# Mutating a nanobody against ribonuclease VapC

The target is VapC, a bacterial ribonuclease. Its site is mostly helical, a patch of hydrophobic side chains bordered by arginines, a histidine and a short loop.

Target sequence: MKIVADTSAFIAILQKEQDADIYRQTLMEAEKILVSTATAVELHIVVTSRLGAEGILRFNHLLAQPLFEIMPVDVQQMALANQAYERFGKGRHPARLNYGDLFSYALAKSRNLPLLFKGDDFSKTDLVSCL

Starting nanobody (VHH): EVQLVESGGGTVQPGGSLRLSCEVSGTDISSVFSGWDRQAPGKQRELVATITRSGRTYYADSVKGRFAISRDKDKNTVYLEMNNLKPEDTAVYYCDVQELFPPGSLIDISWGQGTQVTVSS

Predicted starting complex, target first:
């Protein structure tokens, strides 16, 4: 199964949250994991902040694996992200999608793929969840 | 305990070839991802080549078409064939094995001690 992964899925594992095993298992069982370039930048910031230079060294090896495909943000995705803000954005809808969420949304929507995420925001959108 | 022993490094002229070997013990290379990293003086360690559990390969853009990763499951050994070597390939080369998404972490990596490759005119 091809999936899109949001930052929140990786954070669930890094913070050793109670449901971390579900996220680990879903990532391991994926045939391909698509990550937006915007999401990858966000993850770089989080991993550097939490784990320092050693952590980012190991994380870069993870993202370089063939299981991952890092997808550029293009004009089609920009349009989808704008539309997602109008429909589901903070101050406009109970989903309250923030800036980073828009790019995970746009990638999943443009590819018609399920999204792996944690939290309430995406569950109130039209995206299919991996869980 | 996972142990990795690299060999095959040395000095060659530009355009030359080397074959690196990495003997792995403590894990079955068919059950993990294996690869090669390098670290040039003053630079960060970078992933050069990876081979998956199923045998699929990945290469950094800087070496694609010149380097080939392979393995021998019977000898539990990983190889890197390096062809058309350039001065910018000068680095310490490290063998690695990786487990993706182990309990409590995103990735576990073990590296060997490294072997020096020097490409000089």
């Amino acid at each position: 199964m091809k999936i899109v992964a949001d930052t929140s899925a990786f954070i669930a594992i890094l913070q050793k949250e109670q449901d971390a095993d579900i996220y680990r298992q879903t990532l391991m069982e994926a045939e391909k994991i698509l990550v937006s370039t915007a999401t990858a930048v966000e993850l770089h910031i989080v991993v550097t902040s939490r784990l320092g230079a050693e952590g980012i060294l190991r994380f870069n090896h993870l993202l370089a694996q063939p299981l991952f495909e890092i997808m550029p943000v293009d004009v089609q995705q920009m349009a989808l992200a704008n539309q997602a803000y109008e429909r589901f954005g903070k101050g406009r809808h109970p989903a309250r999608l923030n800036y980073g969420d828009l790019f995970s949304y746009a990638l999943a929507k443009s590819r018609n793929l399920p999204l792996l995420f944690k939290g309430d925001d995406f569950s109130k959108t039209d995206l299919v969840s991996c869980l | 305990e996972v142990q990795l022993v690299e060999s095959g490094g040395g000095t060659v002229q530009p355009g030359g070839s080397l074959r690196l070997s990495c003997e792995v013990s403590g894990t079955d290379i068919s059950s993990v991802f294996s690869g090669w990293d390098r670290q040039a003086p003053g630079k960060q360690r970078e992933l050069v080549a990876t081979i998956t559990r199923s045998g699929r390969t990945y290469y950094a853009d800087s070496v694609k078409g010149r380097f080939a990763i392979s393995r021998d499951k019977d000898k539990n050994t990983v190889y890197l064939e390096m062809n058309n070597l350039k001065p910018e390939d000068t680095a310490v080369y490290y063998c690695d094995v990786q487990e993706l998404f182990p309990p409590g972490s995103l990735i576990d990596i073990s590296w060997g001690q490294g072997t020096q490759v020097t490409v000089s005119s």

All structures and outcomes here reflect a model's predictions, and none is measured at the bench. Numbering runs sequentially along each chain, without an antibody scheme.

At the start, the binder's CDR3 lays Phe101 and Leu106 on the hydrophobic patch, and Ile107 and Ile109 along the target helix bearing Arg58 and His61. CDR1 and CDR2 meet the loop around target Pro66. Each trial mutates the incumbent, the best design so far.

## Trial 1: L100I + G104D + L106V

By the model, L100I + G104D + L106V is far less likely to bind. In the starting CDR3, Leu100 rests on target Leu62 and Gln65, Gly104 grazes Lys16 and Arg24, and Leu106 nestles among Phe10, Ile13, Leu14, Phe59 and Leu62. The variant cannot be placed reliably, and no single mutation can be blamed.

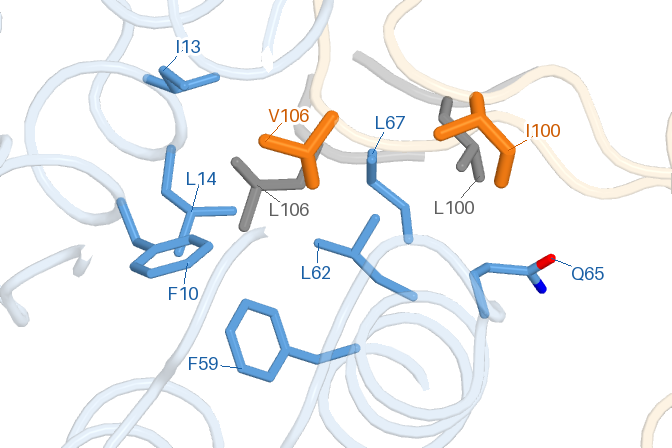
L106V and L100I, old side chains gray and new ones orange, with target residues including Phe10, Leu62 and Gln65 in blue. Throughout, dashed lines are the polar contacts of just the one model drawn; the description keeps to bonds found in a majority of the models.

## Trial 2: F101R

F101R makes predicted binding much less likely. Binder Phe101 lies against target Leu27, Met28, Leu62 and Phe68, with a backbone hydrogen bond to Arg24. Arginine yields no dependable pose, probably because burying a charge among these nonpolar residues is costly.

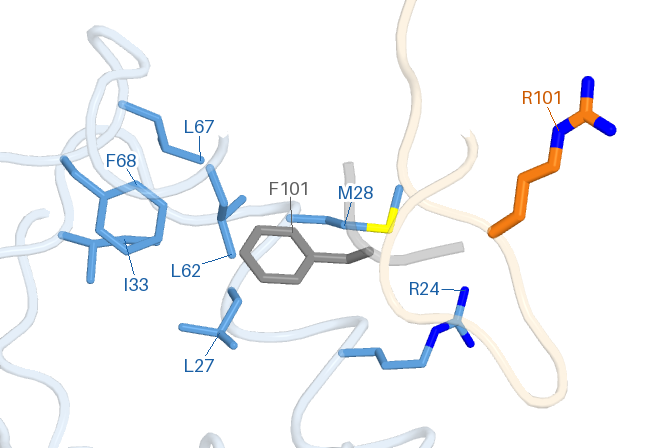
F101R laid onto the earlier pose, near target Arg24, Leu27, Met28 and Phe68.

## Trial 3: T52A

T52A leaves the modelled chance of binding about the same, so Thr52 stays. Both side chains at this CDR2 position touch target Pro66, suggesting that the threonine hydroxyl adds little.

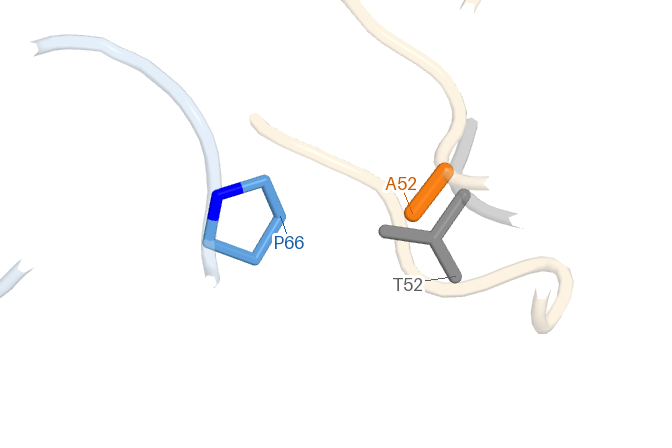
T52A beside target Pro66.

## Trial 4: F101H + P103L + L106H

The model finds F101H + P103L + L106H far less likely to bind and settles on no clear complex. Polar histidines replace two CDR3 residues on the hydrophobic patch, and leucine replaces the proline resting on target Arg24. Poorer nonpolar packing and an altered loop shape are both plausible causes.

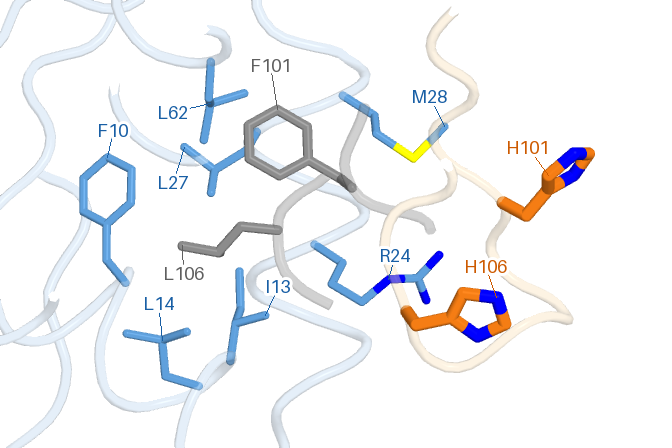
F101H and L106H overlaid on the earlier pose, with target Phe10, Leu14, Leu27 and Met28.

## Trial 5: Q98L

With Q98L, the design is more likely to bind, by the model, and becomes the incumbent. This CDR3 position gives up a hydrogen bond to target Gln65, and the leucine only brushes His61 and Gln65. Elsewhere, binder Phe101 gains contact with target Leu67, and framework Trp111 with target His61. The benefit may lie in how the surrounding interface settles.

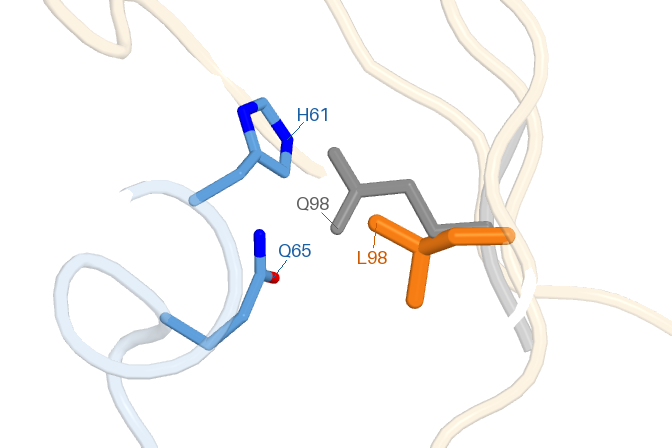
Q98L with target His61 and Gln65.

## Trial 6: L100I + L106P + I109L

Predicted binding becomes far less likely with L100I + L106P + I109L. In the incumbent, Leu100 now touches the target only lightly, while Ile109 lies against target Arg58 and His61. No trustworthy pose emerges. Proline at 106 could both remove leucine's packing and distort CDR3, but its effect is not isolated.

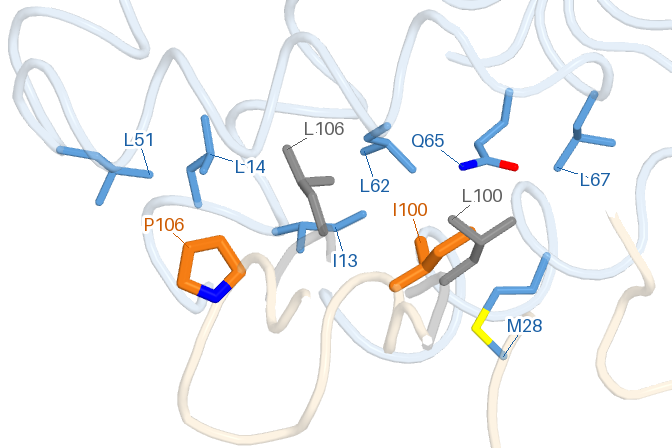
L106P and L100I near target Ile13, Leu14, Met28 and Leu62.

## Trial 7: Y58N

Y58N is about as likely to bind as the incumbent, by the model, and is not kept. Asparagine preserves this CDR2 position's contact with target Pro66. Framework Arg45 picks up target Leu57, while binder Thr50 and Phe101 lose their packing against Pro66 and Arg24, respectively.

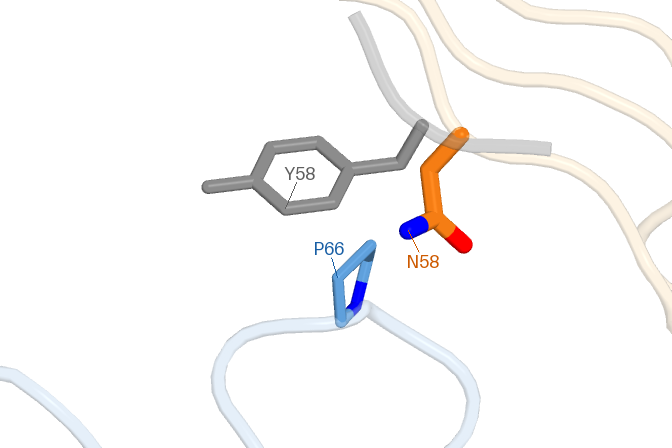
Y58N next to target Pro66.

## Trial 8: P103G

P103G sharply lowers the predicted likelihood of binding. Binder Pro103 sits against target Arg24, which glycine scarcely reaches. Proline also restricts the backbone where glycine frees it, so the mutation may loosen the stretch of CDR3 that presents Phe101 and Leu106.

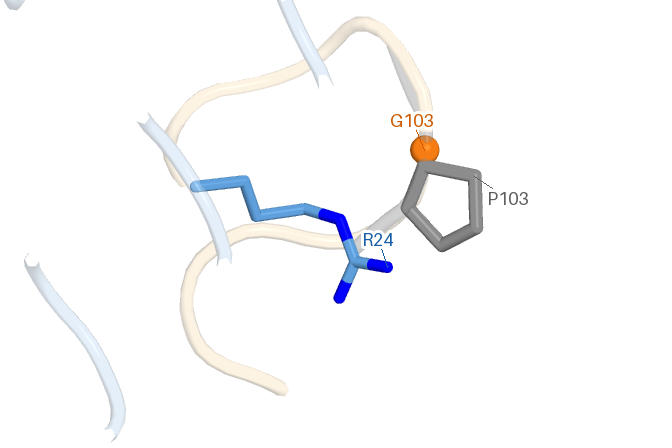
P103G beside target Arg24.

## Trial 9: I109V

The model rates I109V more likely to bind, and it joins Q98L in the incumbent. Valine keeps this CDR3 position against target Arg58 and His61, though the backbone hydrogen bond to Arg58 disappears. A smaller side chain may fit the helix more easily, but the contacts do not explain the gain.

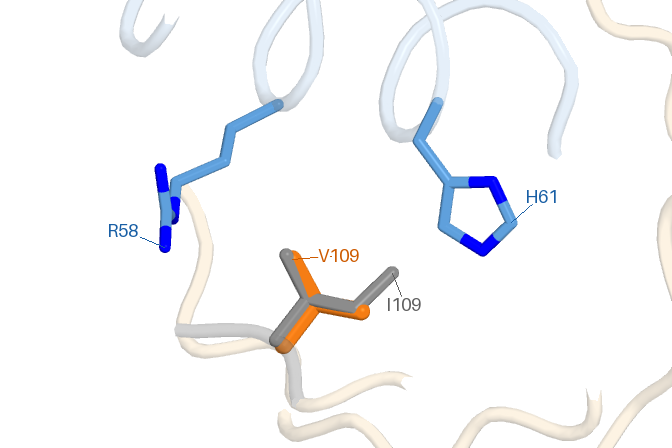
I109V with target Arg58 and His61.

## Trial 10: F101W

F101W is less likely to bind, by the model. Tryptophan retains the backbone hydrogen bond and most of the hydrophobic neighbours, adding target Phe10 but losing packing against Arg24 and Leu67. The larger ring seems better tolerated than arginine, yet a poorer fit than phenylalanine.

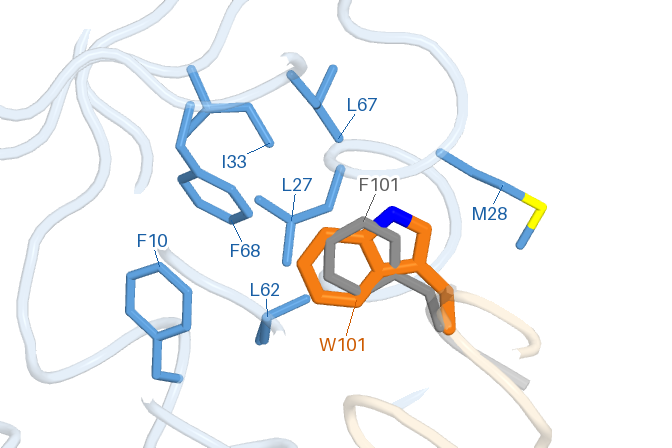
F101W among target Phe10, Leu27, Met28, Leu62 and Phe68.

## Trial 11: F33Y

The predicted chance of binding hardly moves with F33Y, and the incumbent stands. This CDR1 residue touches target Gln65 and Pro66 in the starting design but by now has no stable contact. Tyrosine makes none either, which fits the neutral result.

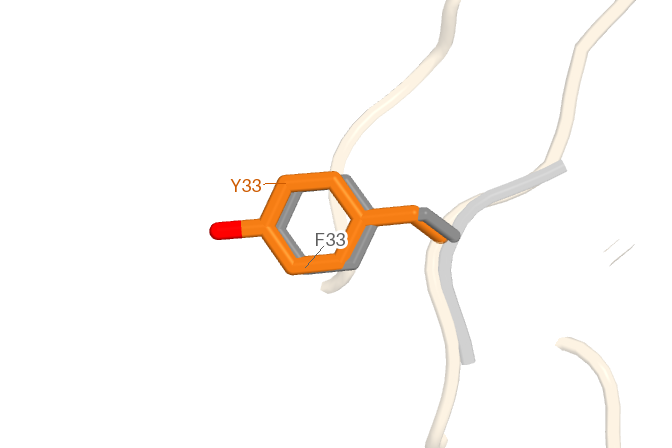
F33Y, with no target residue near enough to draw.

## Trial 12: Y58H

Y58H makes binding neither more nor less likely in the model, so Tyr58 remains. Histidine meets target Pro66 as tyrosine and asparagine do, suggesting that this contact demands no particular chemistry.

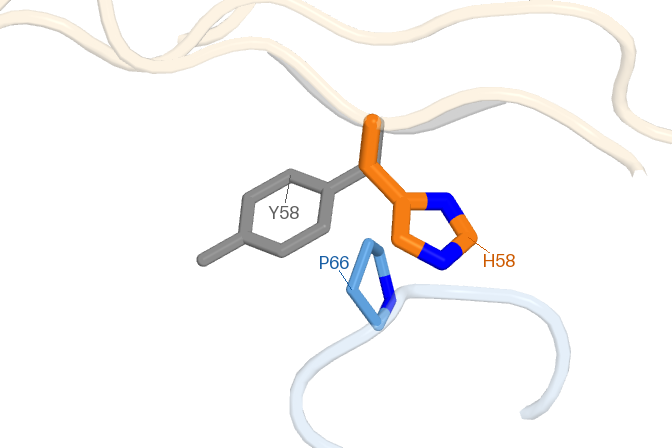
Y58H beside target Pro66.

## Trial 13: I107V

I107V reduces the modelled likelihood of binding. The shorter CDR3 side chain keeps target Arg58 and Leu62 but no longer reaches His61. Binder Phe101 also loses target Leu67, and Leu106 loses Leu62. New packing by binder Asp96 on His61, and Leu98 on His61 and Gln65, apparently does not compensate.

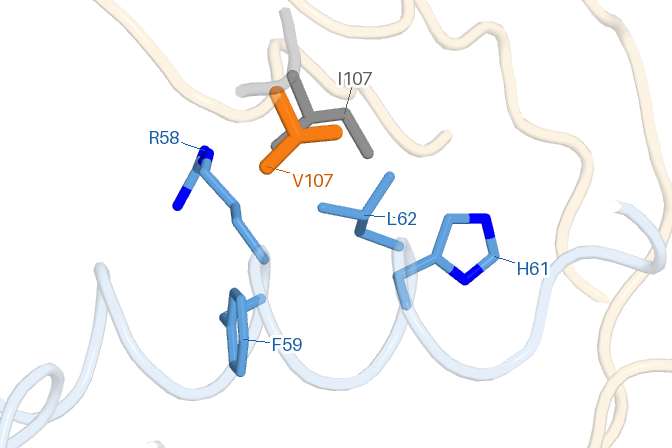
I107V with target Arg58, Phe59, His61 and Leu62.

## Trial 14: L100F + P103L + L106S

L100F + P103L + L106S comes out far less likely to bind, with no reliable complex predicted. It enlarges a lightly engaged CDR3 residue, removes the proline against target Arg24, and puts a small polar serine where leucine covers the hydrophobic patch. Any of these could contribute.

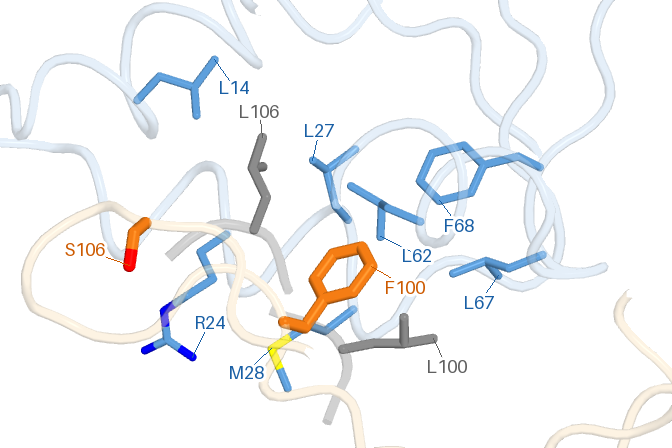
L100F and L106S near target Leu14, Met28, Leu62 and Leu67.

## Trial 15: V109Y

Binding is much less likely with V109Y, by the model. Binder Val109 fits against target Arg58 and His61, whereas the tyrosine variant finds no convincing placement. With valine ahead of isoleucine and tyrosine far behind, room here appears limited.

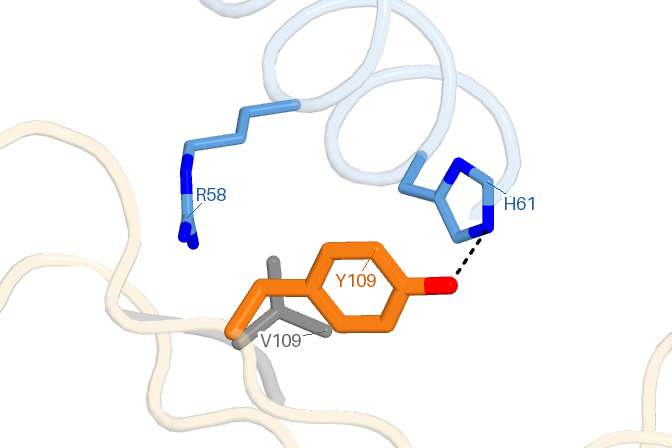
V109Y beside target Arg58 and His61.

## Trial 16: Y58L + L98I + I107R

The model judges Y58L + L98I + I107R far less likely to bind and cannot position it with confidence. Binder Ile107 lies against target Arg58, His61 and Leu62, so arginine might disrupt packing and repel Arg58. The accompanying mutations, beside target Pro66 and Gln65, may also matter.

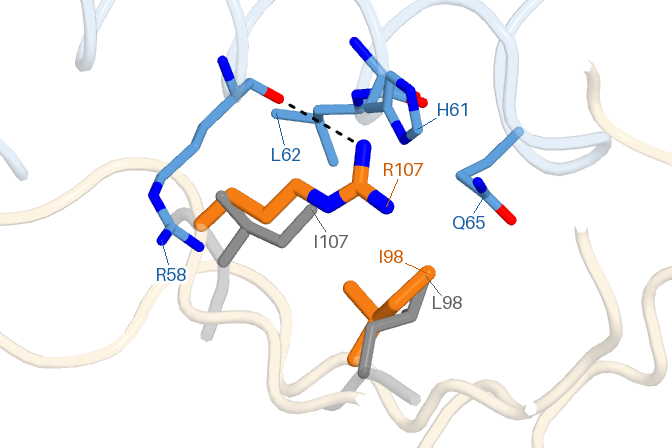
I107R and L98I with target Arg58, His61, Leu62 and Gln65.

## Trial 17: T57L + L100P + I107V

T57L + L100P + I107V is more likely to bind, by the model, and all three mutations are carried forward. Position 57 in CDR2 has no stable contact before or after. Pro100 rests on target Leu67, where leucine only skims the surface. Binder Phe33 now engages Gln65 and Leu67, and binder Thr50 hydrogen-bonds to Gln65.

The contacts lost with I107V in trial 13 are lost again. Since that mutation is unfavorable alone, the gain presumably depends on one or both partners. Proline may reshape CDR3 and bring the other loops closer, but no variant tests it alone.

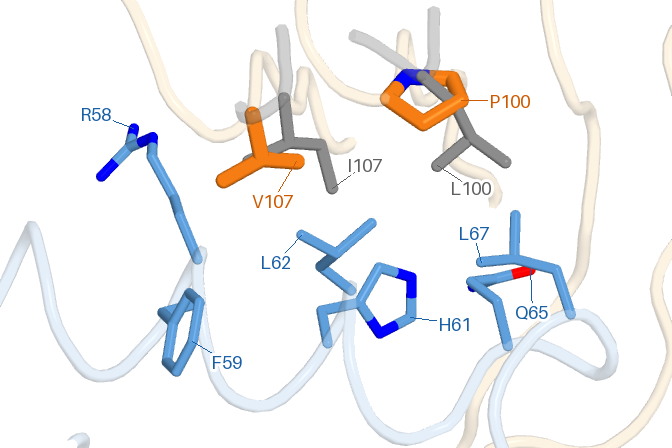
I107V and L100P near target Arg58, Leu62, Gln65 and Leu67.

## Trial 18: F101N

F101N leaves the design far less likely to bind in the prediction. Binder Phe101 now touches target Phe10, Ile13, Arg24, Leu27, Met28, Leu62 and Phe68. Asparagine gives no credible pose and is probably too small and polar for this pocket.

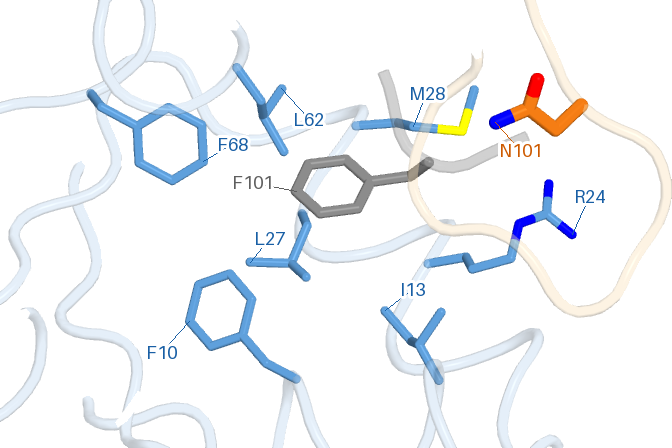
F101N laid onto the earlier pose, among target Phe10, Leu27, Met28 and Phe68.

## The final design and what VapC wants

The best design comes from trial 17 and carries T57L + Q98L + L100P + I107V + I109V. By the model, it is far more likely to bind than the start, and its interface is confidently predicted.

Final sequence: EVQLVESGGGTVQPGGSLRLSCEVSGTDISSVFSGWDRQAPGKQRELVATITRSGRLYYADSVKGRFAISRDKDKNTVYLEMNNLKPEDTAVYYCDVLEPFPPGSLVDVSWGQGTQVTVSS

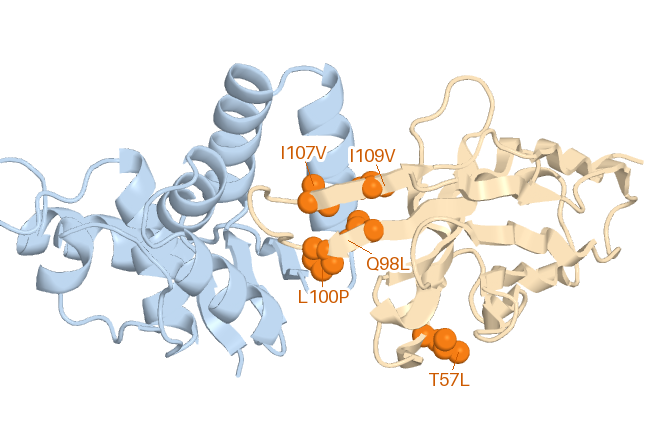
The final complex, with the target pale blue, the binder pale orange and side chains that differ from the start as orange spheres.

The predictions favor a hydrophobic CDR3 anchored by phenylalanine at 101, in the pocket lined by target Leu27, Met28, Leu62 and Phe68, with proline at 103 against Arg24. Binder Leu106, covering target Phe10, Ile13, Leu14 and Phe59, also looks worth keeping, although it is only ever mutated alongside other residues.

Along the target's Arg58 to Leu62 helix, they favor aliphatic side chains: leucine at binder position 98 and a compact valine at 109. At 107, isoleucine wins the direct comparison, and valine is kept only together with Leu57 and Pro100. Binder positions 33, 52 and 58 tolerate the single substitutions tried, without gain.

The predictions argue against charged, small polar or oversized residues at 101, glycine at 103 and a bulky aromatic at 109. Overall, they appear to reward nonpolar fit and loop shape more than the preservation of individual hydrogen bonds.